User: My target is a DUF4351 domain-containing protein from Paenibacillaceae, possibly a single domain of it, and my binder is a nanobody.

Target: MELGQEEAFLQQDRADLLALLAIRFGTVPAGAADKIGEIGDLNRLQRLILAACNVPEWKLFEEELEEGEGSRRLVGERFNPIGNDL

Starting nanobody: EVQLVESGGGVVQPGGSLRLSCAASGFTFSKYVMSWVRQAPGKGPEWVSSILARTGIALYADSVKGRFTISRDNSKNTLYLQMNSLRPEDTALYYCARDALYDEDGGVIFTFDHSSQGTLVTVSS

Here is the predicted structure of the unmutated complex.
Amino acid sequence: MELGQEEAFLQQDRADLLALLAIRFGTVPAGAADKIGEIGDLNRLQRLILAACNVPEWKLFEEELEEGEGSRRLVGERFNPIGNDL
Amino acid sequence: EVQLVESGGGVVQPGGSLRLSCAASGFTFSKYVMSWVRQAPGKGPEWVSSILARTGIALYADSVKGRFTISRDNSKNTLYLQMNSLRPEDTALYYCARDALYDEDGGVIFTFDHSSQGTLVTVSS
């Protein structure tokens, strides 16, 4: 990851995430949009993009967004779409 | 100023193909999600496809999935839509759009700015 390119990548990932959410779920609430605009960690943005592609409904994405940026969880610790009904 | 100029429309028989182009200028093309939108006679605008800025992930309306392919060339500031297996219901004026997210009432929405002329696609036997 080049340091001089990080701001451009952050802007692109934020734009990609917002567009994906708006396409899938309609209006993105201002609180969520503000939180996304404040994310300065490319790895977290990439994980949120994967969540936005895969969650069945908005509430589950919102829970992923509200996990603290200093906290990292593997898929499946709090949300496991494959194993929940087994 | 932001300019989007569409081309490649025309009259084609059902089952035919067309390739639309959208030349962009007046903004940093690579920073934006780009979309195709269409408007059939007497109907409101319909989202067709979007291509994400960094990831390049393409999204499609169910009505065109498997038949249309969106792509972009950031070095030429150009957006494309390859349309195959065209049907009469694809007849519409096609626009490209820069992702115009507006914060109305504190929310972000995906809206369409169609200040361009668009390109007409007519599919008829």

Where do they meet?

Reply: The site centres on a target helix bearing acidic D13 and D16 and hydrophobic A19, L20, A22 and I23, followed by a loop containing T27 and V28. Numbering is sequential along each chain, with no antibody scheme. All structures and outcomes here are computed, not measured.

User: The first step is L101→W, where the binder's leucine rests against target L18. Would the variant bind weaker than the start, or stronger?

Reply: Weaker, the prediction says, so the start remains the running best. No reliable pose emerges; tryptophan may be too bulky here.

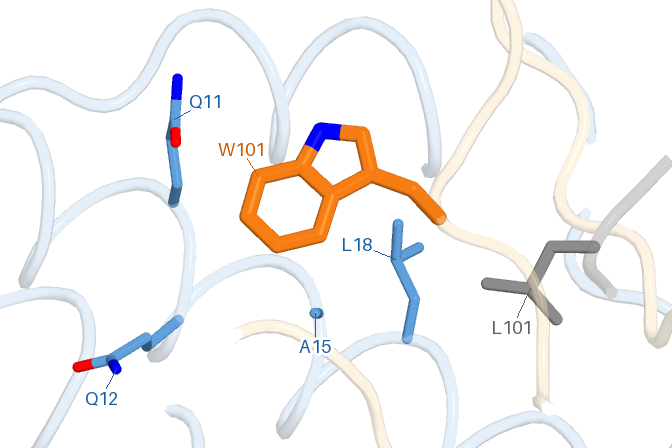
L101→W overlaid on the earlier pose, with the old side chain gray, the new one orange and target Q11, Q12, A15 and L18 blue. Here and below, any dashes link polar atoms that lie close in one sampled model; the text follows the consensus of the predictions, so the two can differ.

User: Binder A53 hydrogen-bonds through its backbone to target D16, and L59 touches target L20 and I23. Is A53→R/L59→F tighter or looser?

Reply: Looser, as modelled, so it is dropped. The pose is uncertain, and either larger side chain could crowd the helix.

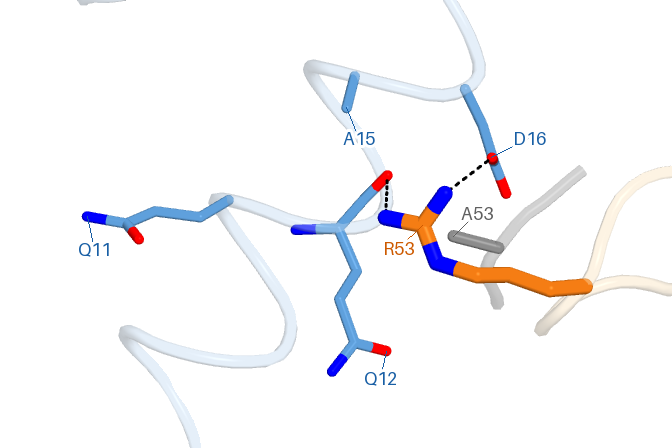
A53→R beside target Q11, Q12, A15 and D16.

User: Binder S50 grazes target I23, and F110 packs against it. Explain what S50→M/F110→L does.

Reply: It enhances predicted binding and becomes the running best. M50 packs against target I23, and L110 against A19, A22 and I23. Elsewhere, binder V33 gains contact with target D16, and binder I57 with target C53. Flexible hydrophobic side chains probably fit this patch better, though neither replacement can take sole credit.

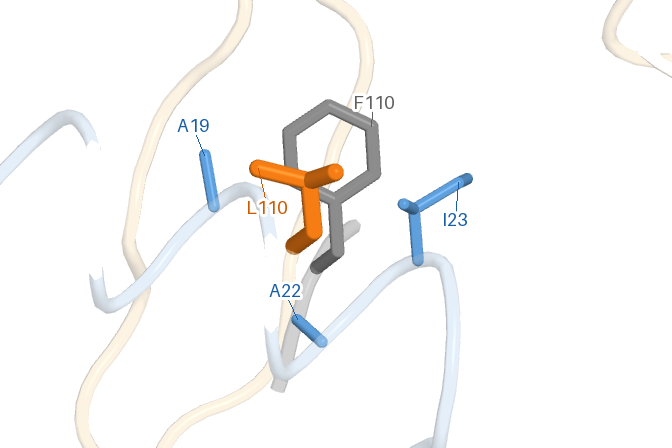
F110→L with target A19, A22 and I23.

User: Binder T55 and V108 make backbone hydrogen bonds to target D16 and V28, respectively. What is the impact of T55→S/V108→L?

Reply: Computed binding strength falls sharply, and the running best stands. Without a dependable pose, the contacts cannot show which replacement is responsible.

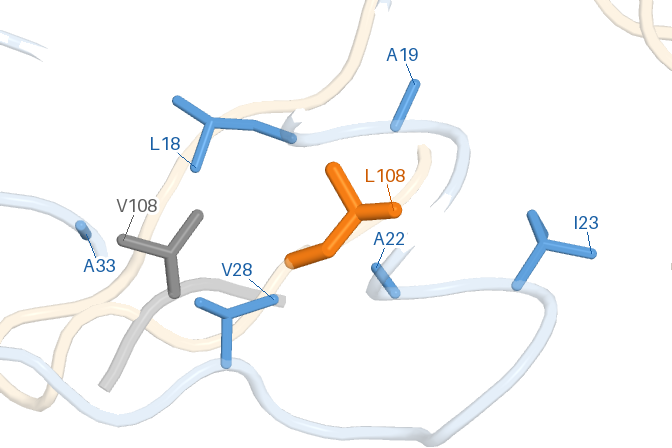
V108→L among target L18, A22, V28 and A33.

User: Binder G107 only brushes target T27 through A30. Would G107→Y bind weaker or stronger?

Reply: Probably neither; the prediction is roughly equal, so glycine stays. The tyrosine lies against target T27 and P29, which suggests that extra contact on this loop adds little.

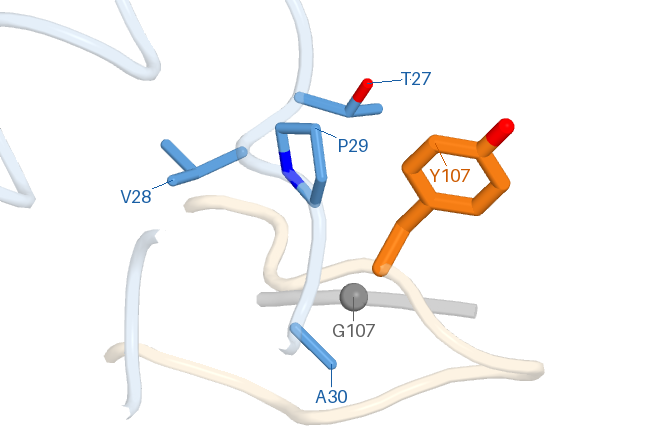
G107→Y with target T27, V28, P29 and A30.

User: Binder G106 skims the same stretch. Is G106→F tighter or looser than the running best?

Reply: Far looser by prediction, with no settled pose, so it is discarded. The binder's loop may need a backbone shape that glycine adopts more easily than other residues.

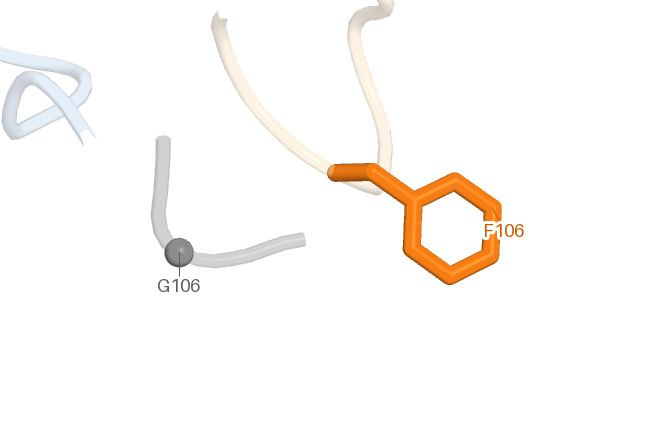
G106→F overlaid on the earlier pose, with no target residue near enough to draw.

User: Binder L59 now touches target L20 and R24, while L110 covers target A19, A22 and I23. What does L59→Y/L110→Y do?

Reply: It severely impairs modelled binding, and both leucines stay. The complex is uncertain, but rigid rings with polar hydroxyls may suit this largely hydrophobic surface poorly.

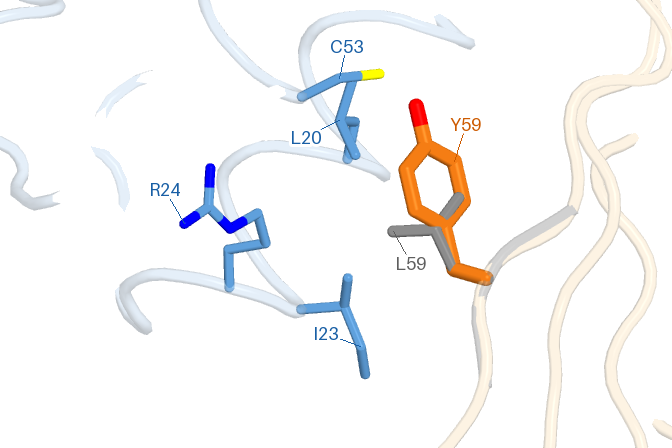
L59→Y overlaid on the earlier pose, near target L20, I23, R24 and C53.

User: Binder L52 leans on target D16, and F112 just reaches target I23. Identify the impact of L52→H/F112→T.

Reply: Expected binding strength drops steeply, so neither is kept. No trustworthy pose results. Histidine might disturb the hydrogen bonds around target D16, but the pair leaves the cause open.

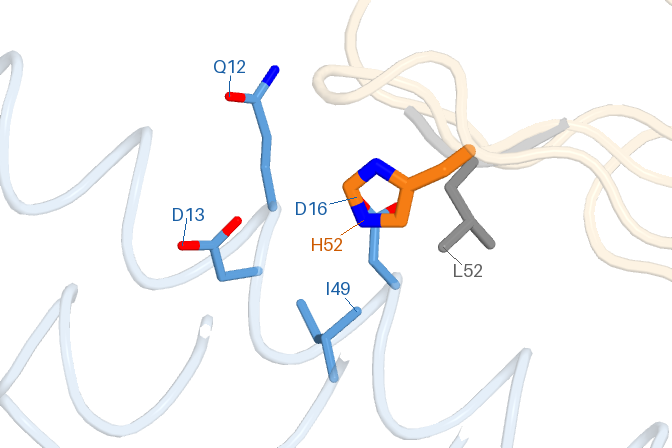
L52→H overlaid on the earlier pose, near target Q12, D13, D16 and I49.

User: L110→W replaces the binder leucine lying on target A19, A22 and I23. Would it bind weaker or stronger?

Reply: Weaker, as computed, so leucine remains. Tryptophan keeps target A22 and I23 but loses A19. Its broad ring probably cannot settle as closely against the helix.

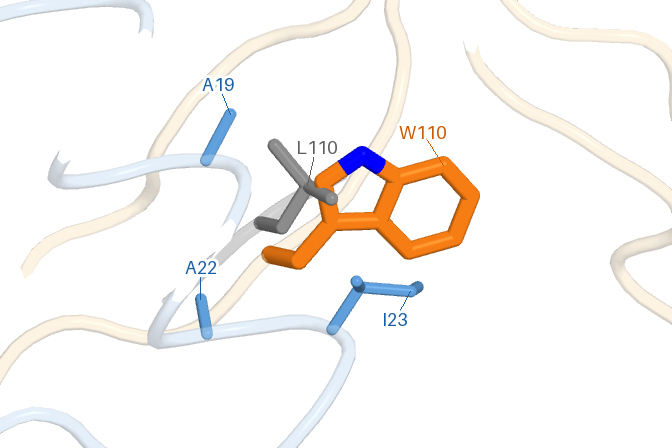
L110→W against target A19, A22 and I23.

User: Binder V33 contacts target D16 and A19, and V108 pairs backbones with target V28. Is V33→A/V108→L tighter or looser?

Reply: Much looser in the prediction, with no convincing pose, so both valines stay. Alanine may give up useful packing. V108→L also appears in an earlier large loss, which makes it suspect without isolating it.

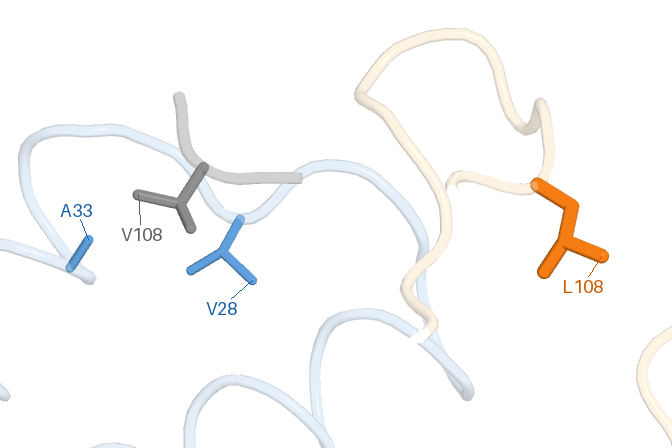
V108→L overlaid on the earlier pose, near target V28 and A33.

User: Explain what L52→K does, replacing the binder leucine that rests on target D16.

Reply: It greatly impairs predicted binding and is dropped. Lysine could in principle form a salt bridge with aspartate, but no reliable pose supports one. Target D16 already has hydrogen-bond partners, so hydrophobic packing may matter more here.

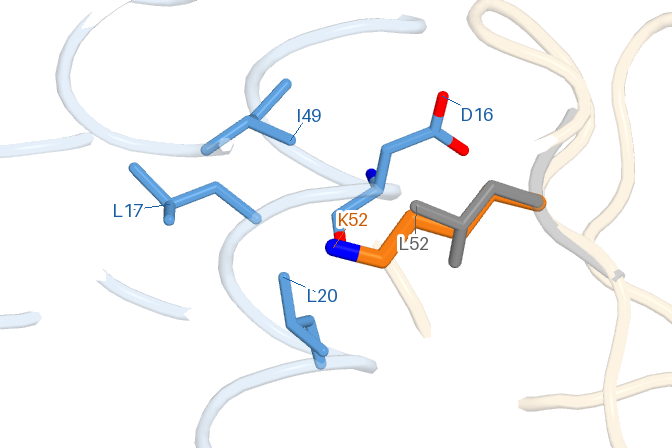
L52→K overlaid on the earlier pose, near target D16, L17, L20 and I49.

User: Binder M50 sits against target I23, while D113 has no lasting target contact. How does M50→S/D113→H affect binding strength?

Reply: It decreases greatly in the model, leaving the pose unresolved and the running best unchanged. Returning to serine plausibly uncovers target I23, although histidine could also alter the binder's loop.

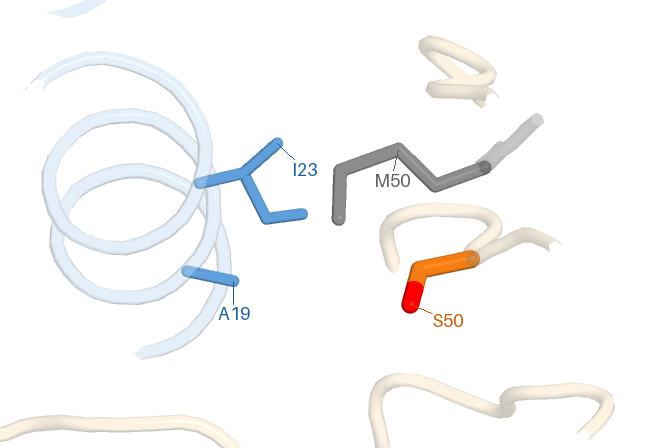
M50→S with target A19 and I23.

User: Would L52→Q, exchanging the leucine on target D16 for a neutral amide, bind weaker or stronger?

Reply: Far weaker, by prediction, and without a clear pose, so leucine stays. Histidine, lysine and glutamine all accompany large losses here, the latter two on their own, suggesting a need for a nonpolar side chain.

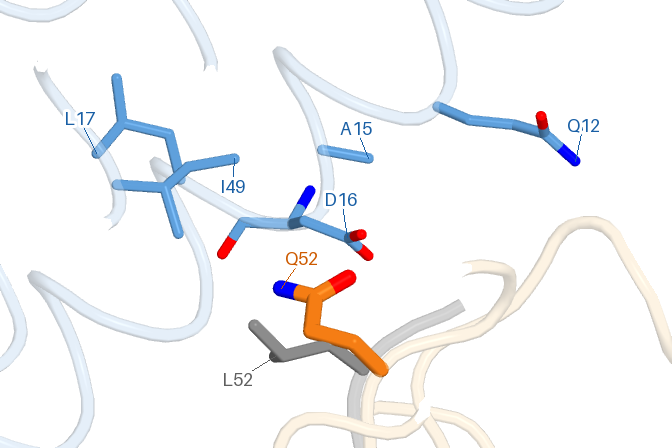
L52→Q overlaid on the earlier pose, near target Q12, D16, L17 and I49.

User: Binder F112 makes only glancing contact with target I23. Is F112→P tighter or looser?

Reply: Tighter, as modelled, making it the running best. Proline has no consistent target contact, but binder L52 gains target L20, while binder V33 loses target D16. The benefit may be indirect, with proline restricting the binder's loop to a useful shape.

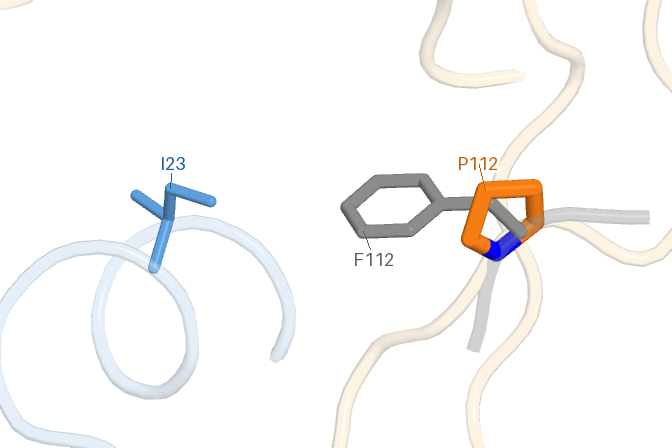
F112→P near target I23.

User: Binder A53 bonds through its backbone to target D16, and L101 touches target A15 and L18. What does A53→Y/L101→W do?

Reply: It strongly impairs computed binding, gives no credible pose and is set aside. L101→W is unfavorable alone in an earlier step, and tyrosine may add further crowding.

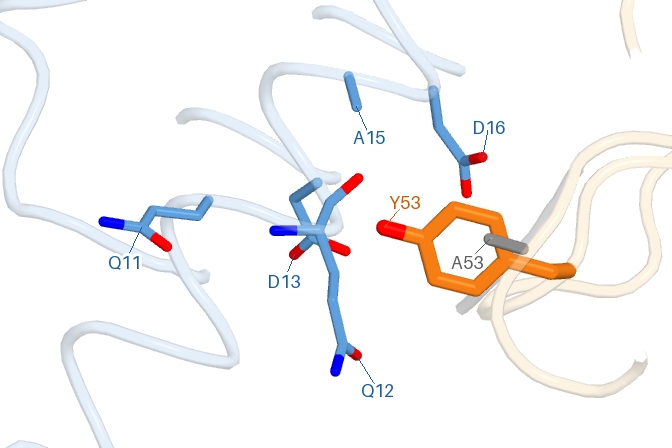
A53→Y beside target Q12, D13, A15 and D16.

User: Binder T55 has a backbone hydrogen bond to target D16, and L110 now packs only against target A19. Identify the impact of T55→S/L110→V.

Reply: Predicted binding strength increases, and this becomes the running best. S55 bonds to target D16 through both backbone and side chain, as threonine does in the starting design. V110 meets target A19, A22 and I23, perhaps because a compact side chain seats closer. Either could drive the gain. Serine's acceptability here also casts more suspicion on V108→L in their earlier pairing.

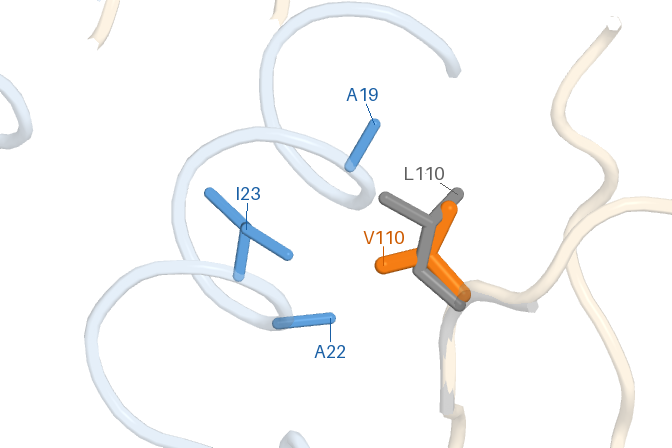
L110→V against target A19, A22 and I23.

User: Which design is best overall?

Reply: The one carrying S50→M/T55→S/F110→V/F112→P, which has a confidently modelled interface and is predicted to bind far better than the start.

Final nanobody: EVQLVESGGGVVQPGGSLRLSCAASGFTFSKYVMSWVRQAPGKGPEWVSMILARSGIALYADSVKGRFTISRDNSKNTLYLQMNSLRPEDTALYYCARDALYDEDGGVIVTPDHSSQGTLVTVSS

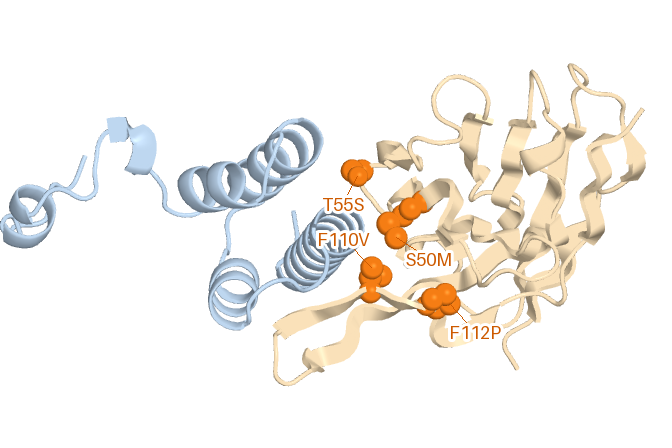
The final complex, with the target pale blue, the binder pale orange and side chains that differ from the start as orange spheres.

User: What does this target want from a binder?

Reply: The predictions favor a polar anchor beside close hydrophobic packing. The backbone of binder residues 53 to 55 and a small hydroxyl side chain at 55 hydrogen-bond to target D16, while binder R54 forms a salt bridge with target D13. Hydrophobic binder residues V33, W47, M50, L52, L59, L101 and V110 cover the helix from target A15 to I23. Binder V108 pairs its backbone with target V28, and G106 and P112 probably support the binder's loop shape.

The predictions disfavor polar or charged side chains at binder position 52, tryptophan at 101 or 110, and phenylalanine at 106. Larger residues at 53, 59 and 108 also look risky, though that evidence comes only from paired replacements.